Substitutions in a minibinder against a bacterial DUF1543 domain-containing protein

Target sequence: METLKKFLYLVVVGGRSPKANVELHDVRWVIGSKIEDTFDQLRNAWFGSHNGLHIDSYKKIDSIDGYKINLKNTDKTKSKKTSLKKVEIPNKNLWFVNIGGYDPSSMQEKHEFGLIVASNSSEAKNRAKSKWLIDCKQKHKDDISEVDSFTDVDDCELIKKIRNWEIELIPDDSYVEEKNVPDWFGYMRIDKK

Starting binder, 63 residues: SEEDRRRVREMAENATSYRIISAIPDGDEIMVVISVKDRQGDYWLIDGLLADAQPLIDRLEAQ

Folding the sequences together gives this model.
């Protein structure tokens, strides 16, 4: 019953909150054999109203930055015990980075997020800023500003463990860089069966 | 457990922020994985009961 392969999913969810005038979104990383297996995790993590919760997009992350993602099951012995451990930093870890960019023609900040394999948070942040929101930076290149202040890192989070699954990065000699586009996008309600 | 909560409370004195990575109901309890950043820029994981992590959450939300 436990032999189905598990995958890492990067998921954009949307929904509403009584205190918000506009629809809100979040980005979650969750584990499942198929996307439907992640719905309970997404519902439990959602901070807003249950009614209206939906998925906007998702991507199954098999490999990233020259590494294959392997998931190790770590919870086969005891439950009800809480561990507290400092994360040992090996040479490479998986990072979530979200950057924001300002467009003076818009009241809304533009964002781009993704996963990066890096040795530390500074490297992950720097690589995200160099690779993402290029269109935003190019629009403002003609400004005479001494420093590009139109983009900034909004979030940088280490992804090491999700529930009972620990991330393992395995070098992938056959890796081909792919565009960061979703496997699916649309409007998929998960507040109702 | 009380011992686990004490260890979390001690670590929380050096914590600056947290993220709830996963929260899954298990009977009357909620199992969590929480990522914690400390003042030195290091990362910690709390893996277990939400009730045992509550001292960290309470401290950081009170700031």
């Amino acid at each position: 019953m436990e032999t189905l392969k598990k995958f890492l999913y990067l998921v954009v969810v949307g929904g509403r909150s009584p205190k918000a005038n506009v629809e809100l979104h979040d980005v979650r990383w969750v584990i499942g054999s198929k996307i439907e297996d992640t719905f309970d995790q997404l519902r439990n993590a959602w901070f807003g109203s249950h009614n209206g919760l939906h998925i906007d997009s998702y991507k199954k992350i098999d490999s990233i930055d020259g590494y294959k993602i392997n998931l190790k099951n770590t919870d086969k012995t005891k439950s009800k015990k809480t561990s507290l451990k400092k994360v040992e930093i090996p040479n490479k870890n998986l990072w979530f980075v979200n950057i924001g960019g300002y467009d003076p023609s818009s009241m809304q900040e533009k964002h781009e997020f993704g996963l990066i394999v890096a040795s530390n948070s500074s490297e992950a942040k720097n690589r995200a800023k160099s690779k993402w929101l290029i269109d935003c930076k190019q629009k403002h290149k003609d400004d005479i500003s001494e420093v590009d202040s139109f983009t900034d890192v909004d979030d940088c989070e280490l992804i090491k463990k999700i529930r009972n699954w620990e991330i393992e990065l395995i070098p992938d000699d056959s890796y081909v860089e792919e565009k960061n586009v979703p496997d699916w996008f649309g409007y998929m309600r998960i507040d109702k069966k | 457990s009380e011992e686990d909560r004490r260890r979390v409370r001690e670590m929380a004195e050096n914590a600056t922020s947290y993220r709830i990575i996963s929260a899954i109901p298990d009977g009357d309890e909620i199992m969590v994985v929480i990522s914690v950043k400390d003042r030195q820029g290091d990362y910690w994981l709390i893996d277990g009961l939400l009730a045992d992590a509550q001292p960290l959450i309470d401290r950081l939300e009170a700031q």

The site combines lysine-rich loops and strands with hydrophobic residues such as target L84, V87, W95 and L158. The binder's third strand pairs with target S83, K85 and V87 through backbone hydrogen bonds, while its first strand runs past target R28, R163 and N44. All structures and outcomes here are computed, and none comes from an experiment. Each mutant is made from, and compared with, the incumbent, the best design so far.

Mutant 1. V to T at position 33, with W to E at position 44, comes out far behind in the prediction. In the starting design, binder V33 rests against target R163, and W44 covers target L84, K85 and K86. Both substitutions trade nonpolar surface for polar groups, but the mutant cannot be placed reliably, and their effects cannot be separated.

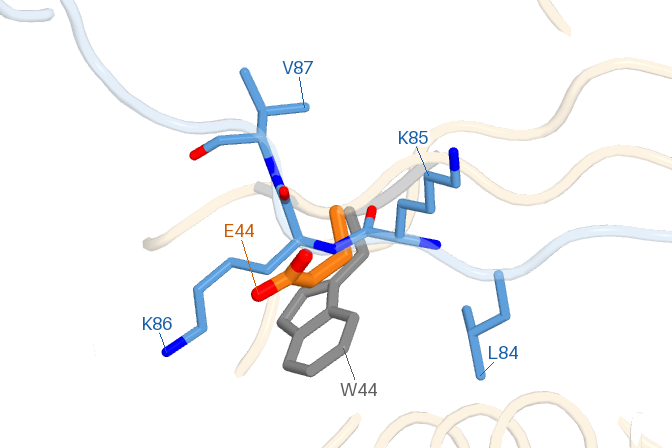
W to E at position 44, overlaid on the earlier pose near target L84, K85 and K86, with the old side chain gray, the new one orange and target residues blue. Dashes in these pictures mark polar contacts in a single prediction; the discussion ignores those that don't recur across predictions.

Mutant 2. D to G at position 47 is predicted to diminish binding sharply. Binder D47 pairs with the backbone of target S83 and forms a salt bridge with K161. No dependable pose emerges; glycine removes the charge and probably loosens the strand.

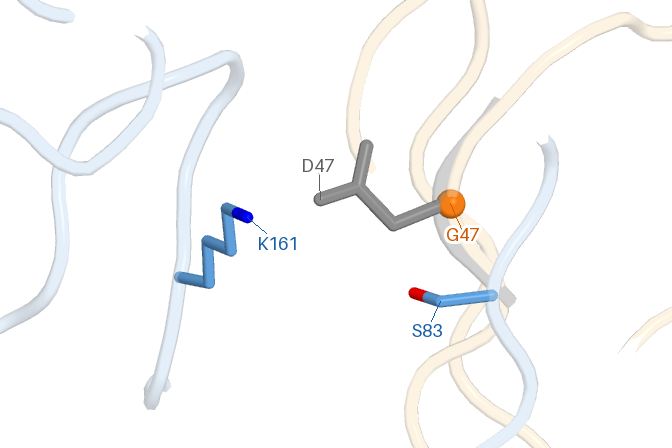
D to G at position 47, overlaid on the earlier pose near target S83 and K161.

Mutant 3. With V to L at position 33, computed binding goes down steeply. The mutant's placement is uncertain. Leucine is still hydrophobic, so the spot beside target R163 may require valine's compact, strand-favoring shape.

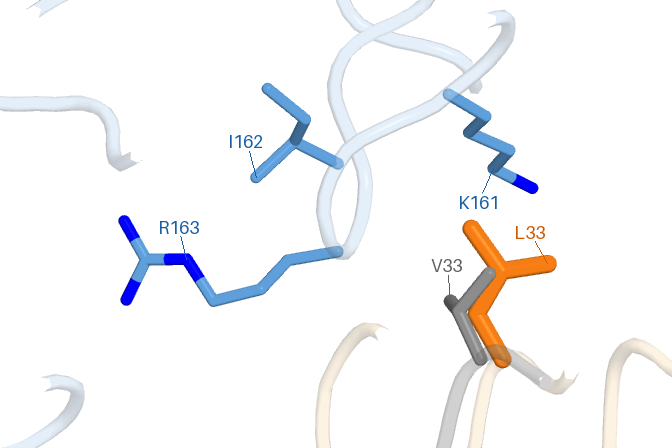
V to L at position 33, with target K161, I162 and R163.

Mutant 4. L to F at position 45 is expected to enhance affinity. The third-strand residue keeps its backbone bond to target K85 and its contacts with V87 and K160, and now also reaches L158 and K161. The larger ring plausibly fills a patch formed by hydrophobic side chains and lysine stems. Binder R7 also gains a hydrogen bond to the target T82 backbone. This mutant becomes the incumbent.

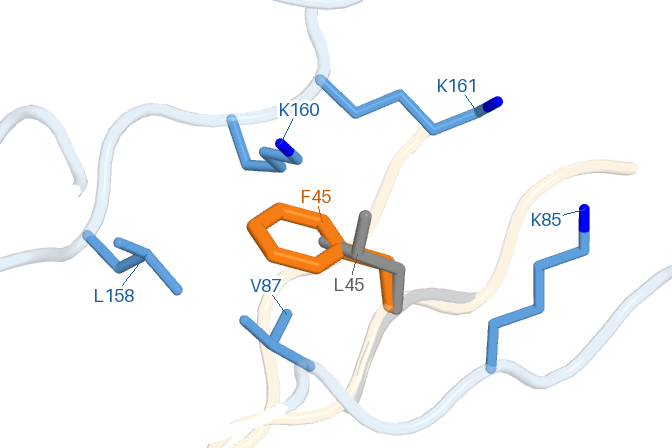
L to F at position 45, with target V87, L158, K160 and K161.

Mutant 5. A to V at position 23, with I to L at position 24, comes out ahead in the prediction. Binder V23 keeps alanine's backbone hydrogen bond to target N44 and adds packing there, whereas L24 gives up isoleucine's contact with R163 and only grazes N44. Binder D42 and D47 gain hydrogen bonds to target I89 and K76, respectively, and R7 loses its bond to T82. Neither substitution can be credited alone, and both join F45 in the new incumbent.

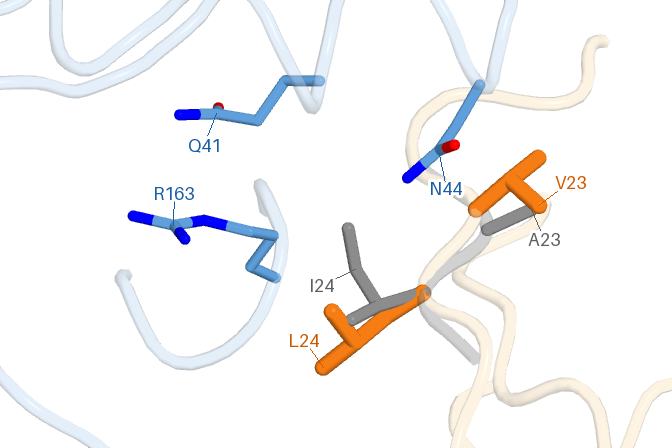
A to V at position 23 and I to L at position 24, with target Q41, N44 and R163.

Mutant 6. E to R at position 13, with F to L at position 45, is expected to reduce affinity. Helical position 13 has no persistent target contact with either residue. Leucine loses target L158 and K161, and binder D47 loses its bonds to K76, although R7 picks up L84. Given mutant 4, losing the ring is the likelier cause.

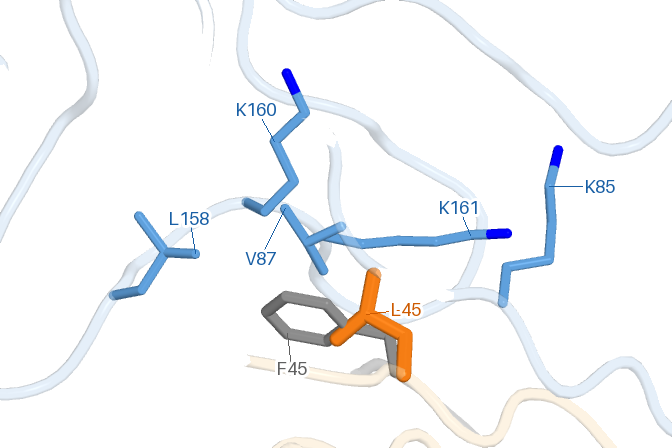
F to L at position 45, with target V87, L158, K160 and K161.

Mutant 7. Y to R at position 43 sends computed binding far down. Binder Y43 pairs with the target V87 backbone, lies against W95 and L158, and hydrogen-bonds to the C156 backbone. The mutant yields no trustworthy complex, perhaps because a flexible, charged chain replaces the ring poorly in this hydrophobic setting.

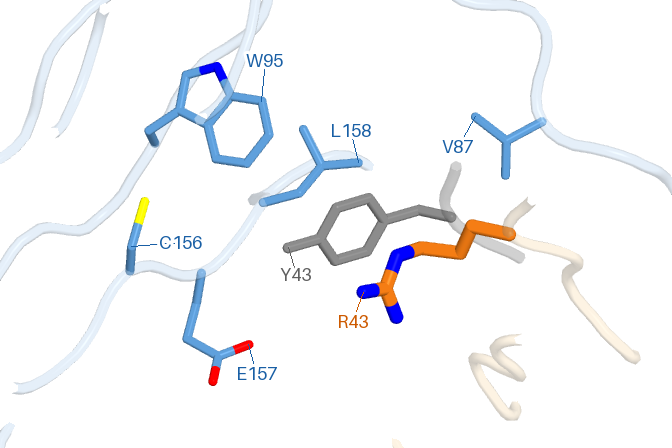
Y to R at position 43, with target V87, W95, C156 and L158.

Mutant 8. D to L at position 38 falls far behind in the prediction, with no settled pose. Binder D38, in the second strand, only brushes target K86, so its contacts do not explain the loss. It may support the binder's own fold.

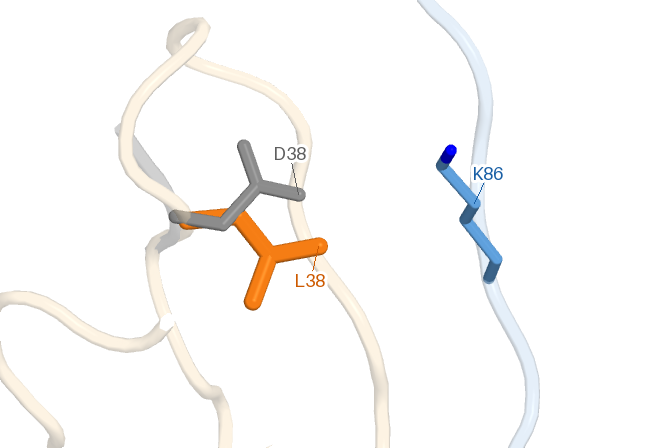
D to L at position 38, overlaid on the earlier pose near target K86.

Mutant 9. W to Y at position 44 is expected to reduce affinity greatly. Binder W44 lies across target L84 and K86, and the tyrosine version cannot be positioned with confidence. Aromatic character alone appears insufficient; tryptophan's broader surface may be needed.

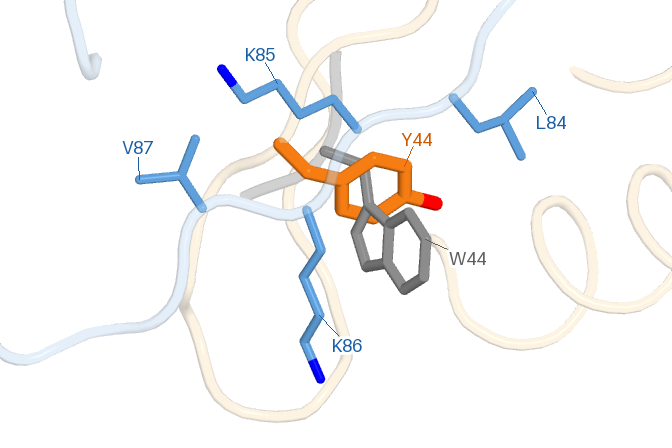
W to Y at position 44, overlaid on the earlier pose near target L84 and K86.

Mutant 10. Y to W at position 43, with W to E at position 44, is predicted to diminish binding severely. The pair removes the hydroxyl near target C156 and the ring over L84 and K86, and no reliable pose remains. Since position 44 is sensitive by itself, this says little about tryptophan at 43.

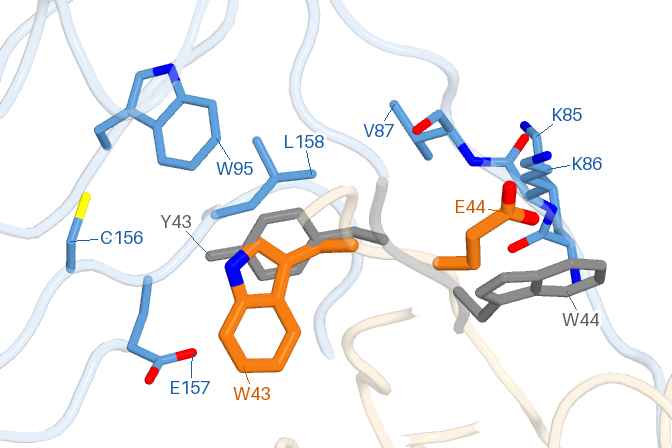
Y to W at position 43 and W to E at position 44, overlaid on the earlier pose near target K86, V87, W95 and L158.

Mutant 11. D to N at position 42 leaves computed binding about level. Asparagine still leans on target K86 but loses the salt bridge to it and the hydrogen bond to the I89 backbone. Those bonds apparently contribute little, and the incumbent keeps D42.

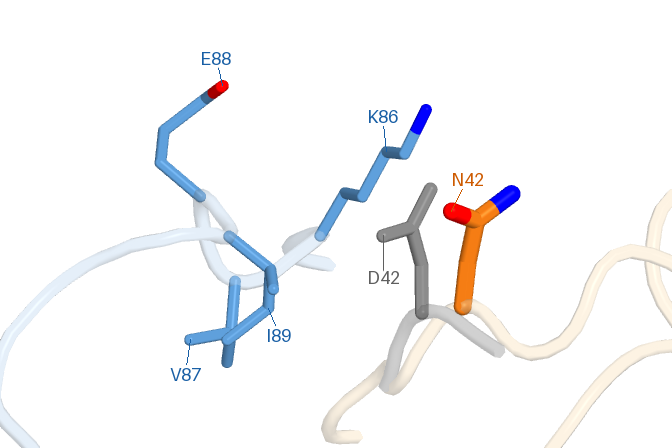
D to N at position 42, with target K86 and I89.

Mutant 12. S to W at position 22, with F to Q at position 45, comes out well behind in the prediction, by a large margin. Binder W22 touches target Q41, I162 and R163 but lacks serine's hydrogen bond to the R163 backbone. Q45 bonds to the target K161 backbone, yet retains only V87 from the ring's packing partners. Binder I21 also loses target I162. Either substitution could be responsible.

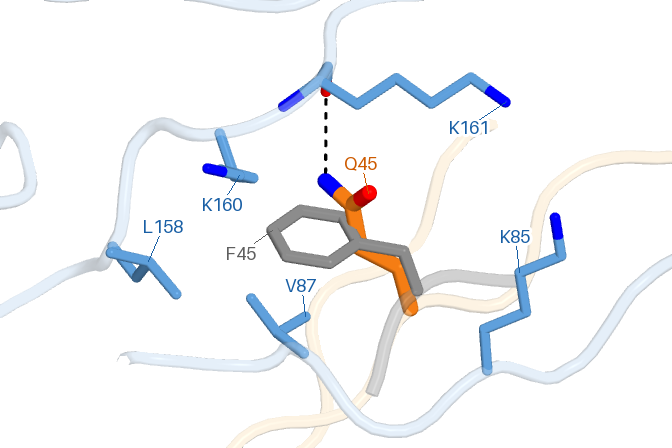
F to Q at position 45, with target V87, L158, K160 and K161.

Mutant 13. For E to Q at position 29, with D to E at position 47, computed binding goes down heavily. In the incumbent, binder E29 forms a salt bridge with target K80, and D47 with K76 and K161. One acid is neutralized and the other lengthened, but without a credible pose the cause remains open.

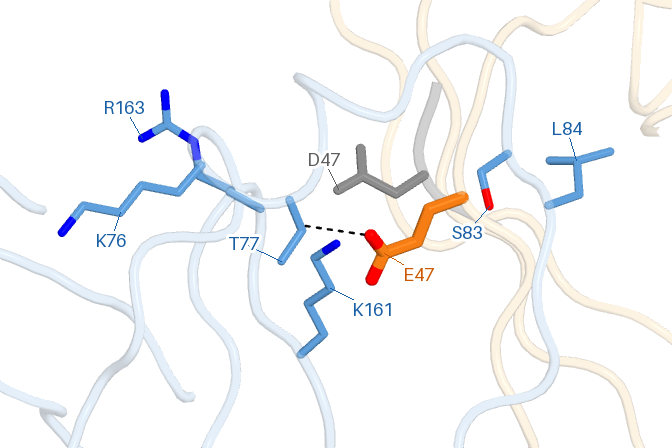
D to E at position 47, with target K76, S83 and K161.

Mutant 14. I to E at position 20, with S to R at position 35, is expected to reduce affinity drastically. Binder I20 makes a backbone hydrogen bond to target R28, and S35 sits at the fringe of E157 and L158. Each new charge could complement a target neighbor, yet no convincing complex forms. The old contacts do not explain why.

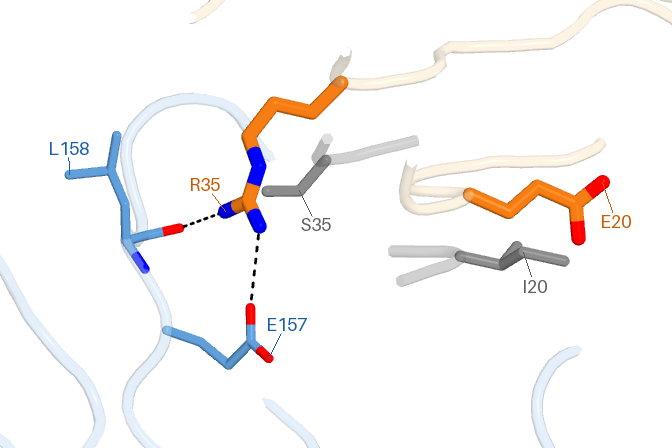
I to E at position 20 and S to R at position 35, with target E157 and L158.

Mutant 15. V to N at position 23, with F to E at position 45, lands far behind in the prediction. Binder N23 makes no lasting contact, P25 also leaves target N44, and I20 loses its bond to R28. E45 gains a salt bridge with target K161 but forfeits the ring's packing. The new charge pair seems unable to offset the combined losses.

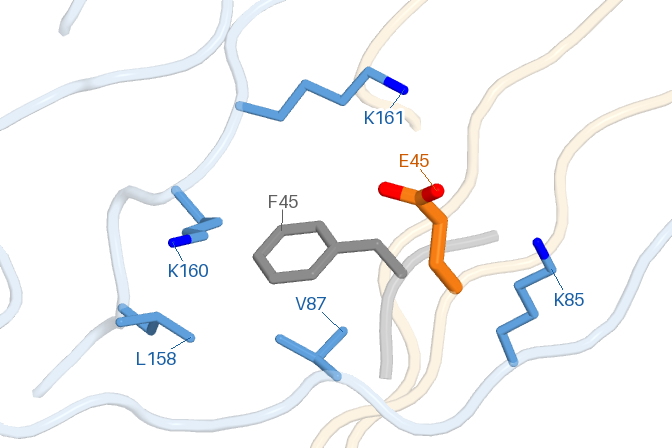
F to E at position 45, with target V87, L158, K160 and K161.

Mutant 16. E to W at position 29, with W to E at position 44, is predicted to diminish binding greatly. The binder gives up an acid facing target K80 and the ring covering L84 and K86, and its placement becomes unreliable. This matches the other changes at position 44, leaving W29's own effect unknown.

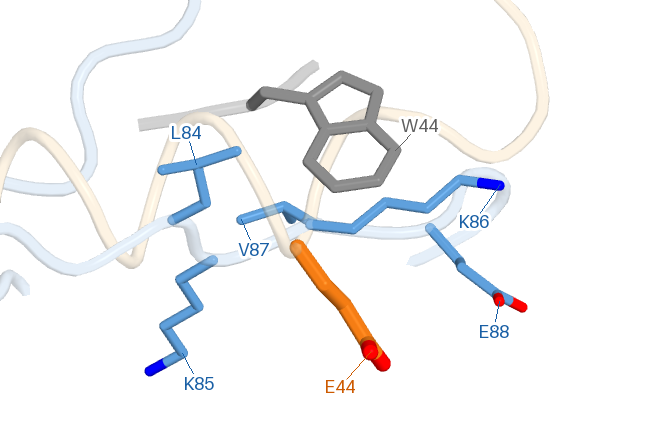
W to E at position 44, overlaid on the earlier pose near target L84 and K86.

Mutant 17. Y to F at position 43, with D to G at position 47, drives computed binding steeply down. The hydroxyl near target C156 and the acid between K76 and K161 both disappear, and the pose is unresolved. Glycine alone had a comparable effect in mutant 2, so the hydroxyl's value is not established.

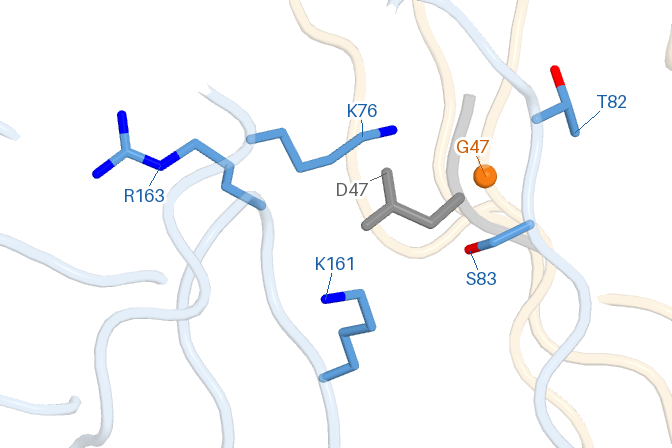
D to G at position 47, overlaid on the earlier pose near target K76, S83 and K161.

Mutant 18. R to Y at position 19 comes out far behind in the prediction. Tyrosine still touches target E157 but loses arginine's salt bridges to D155 and E157. Binder K37 gains a salt bridge with E157, apparently without compensating. This acidic patch seems to call for a positive charge at position 19.

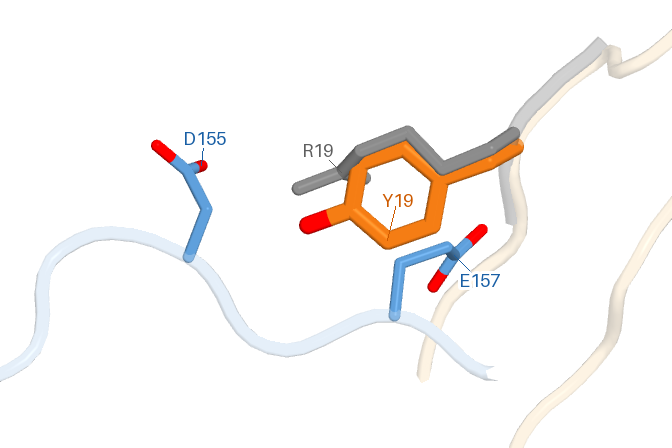
R to Y at position 19, with target D155 and E157.

The best design overall is mutant 5, carrying V23, L24 and F45. Its interface is confidently modelled, and its predicted binding far exceeds that of the starting design.

Final sequence: SEEDRRRVREMAENATSYRIISVLPDGDEIMVVISVKDRQGDYWFIDGLLADAQPLIDRLEAQ

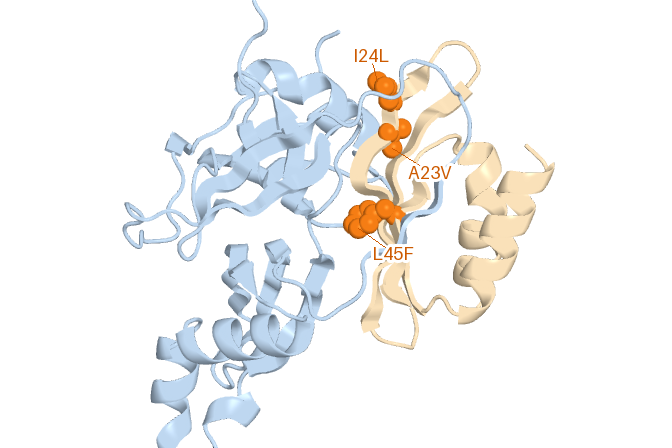
The final complex, with the target pale blue, the binder pale orange and side chains that differ from the start as orange spheres.

The predictions favor a binder whose third strand pairs with target S83 to V87 and presents aromatic side chains: Y43 against target W95 and L158, W44 over L84 and K86, and F45 among V87, L158, K160 and K161. They also favor charges matched to the site, with binder D47 between target K76 and K161, and R19 beside D155 and E157. The charge on binder D42 appears dispensable. Compact valine suits binder position 33, and V23 with L24 is favored as a pair near target N44.

The predictions argue against smaller or polar replacements for these rings, even where lysines offer a salt bridge. Glycine at binder position 47, tyrosine at 19 and leucine at 33 are also disfavored, as is leucine at 38, despite how little that position touches the target.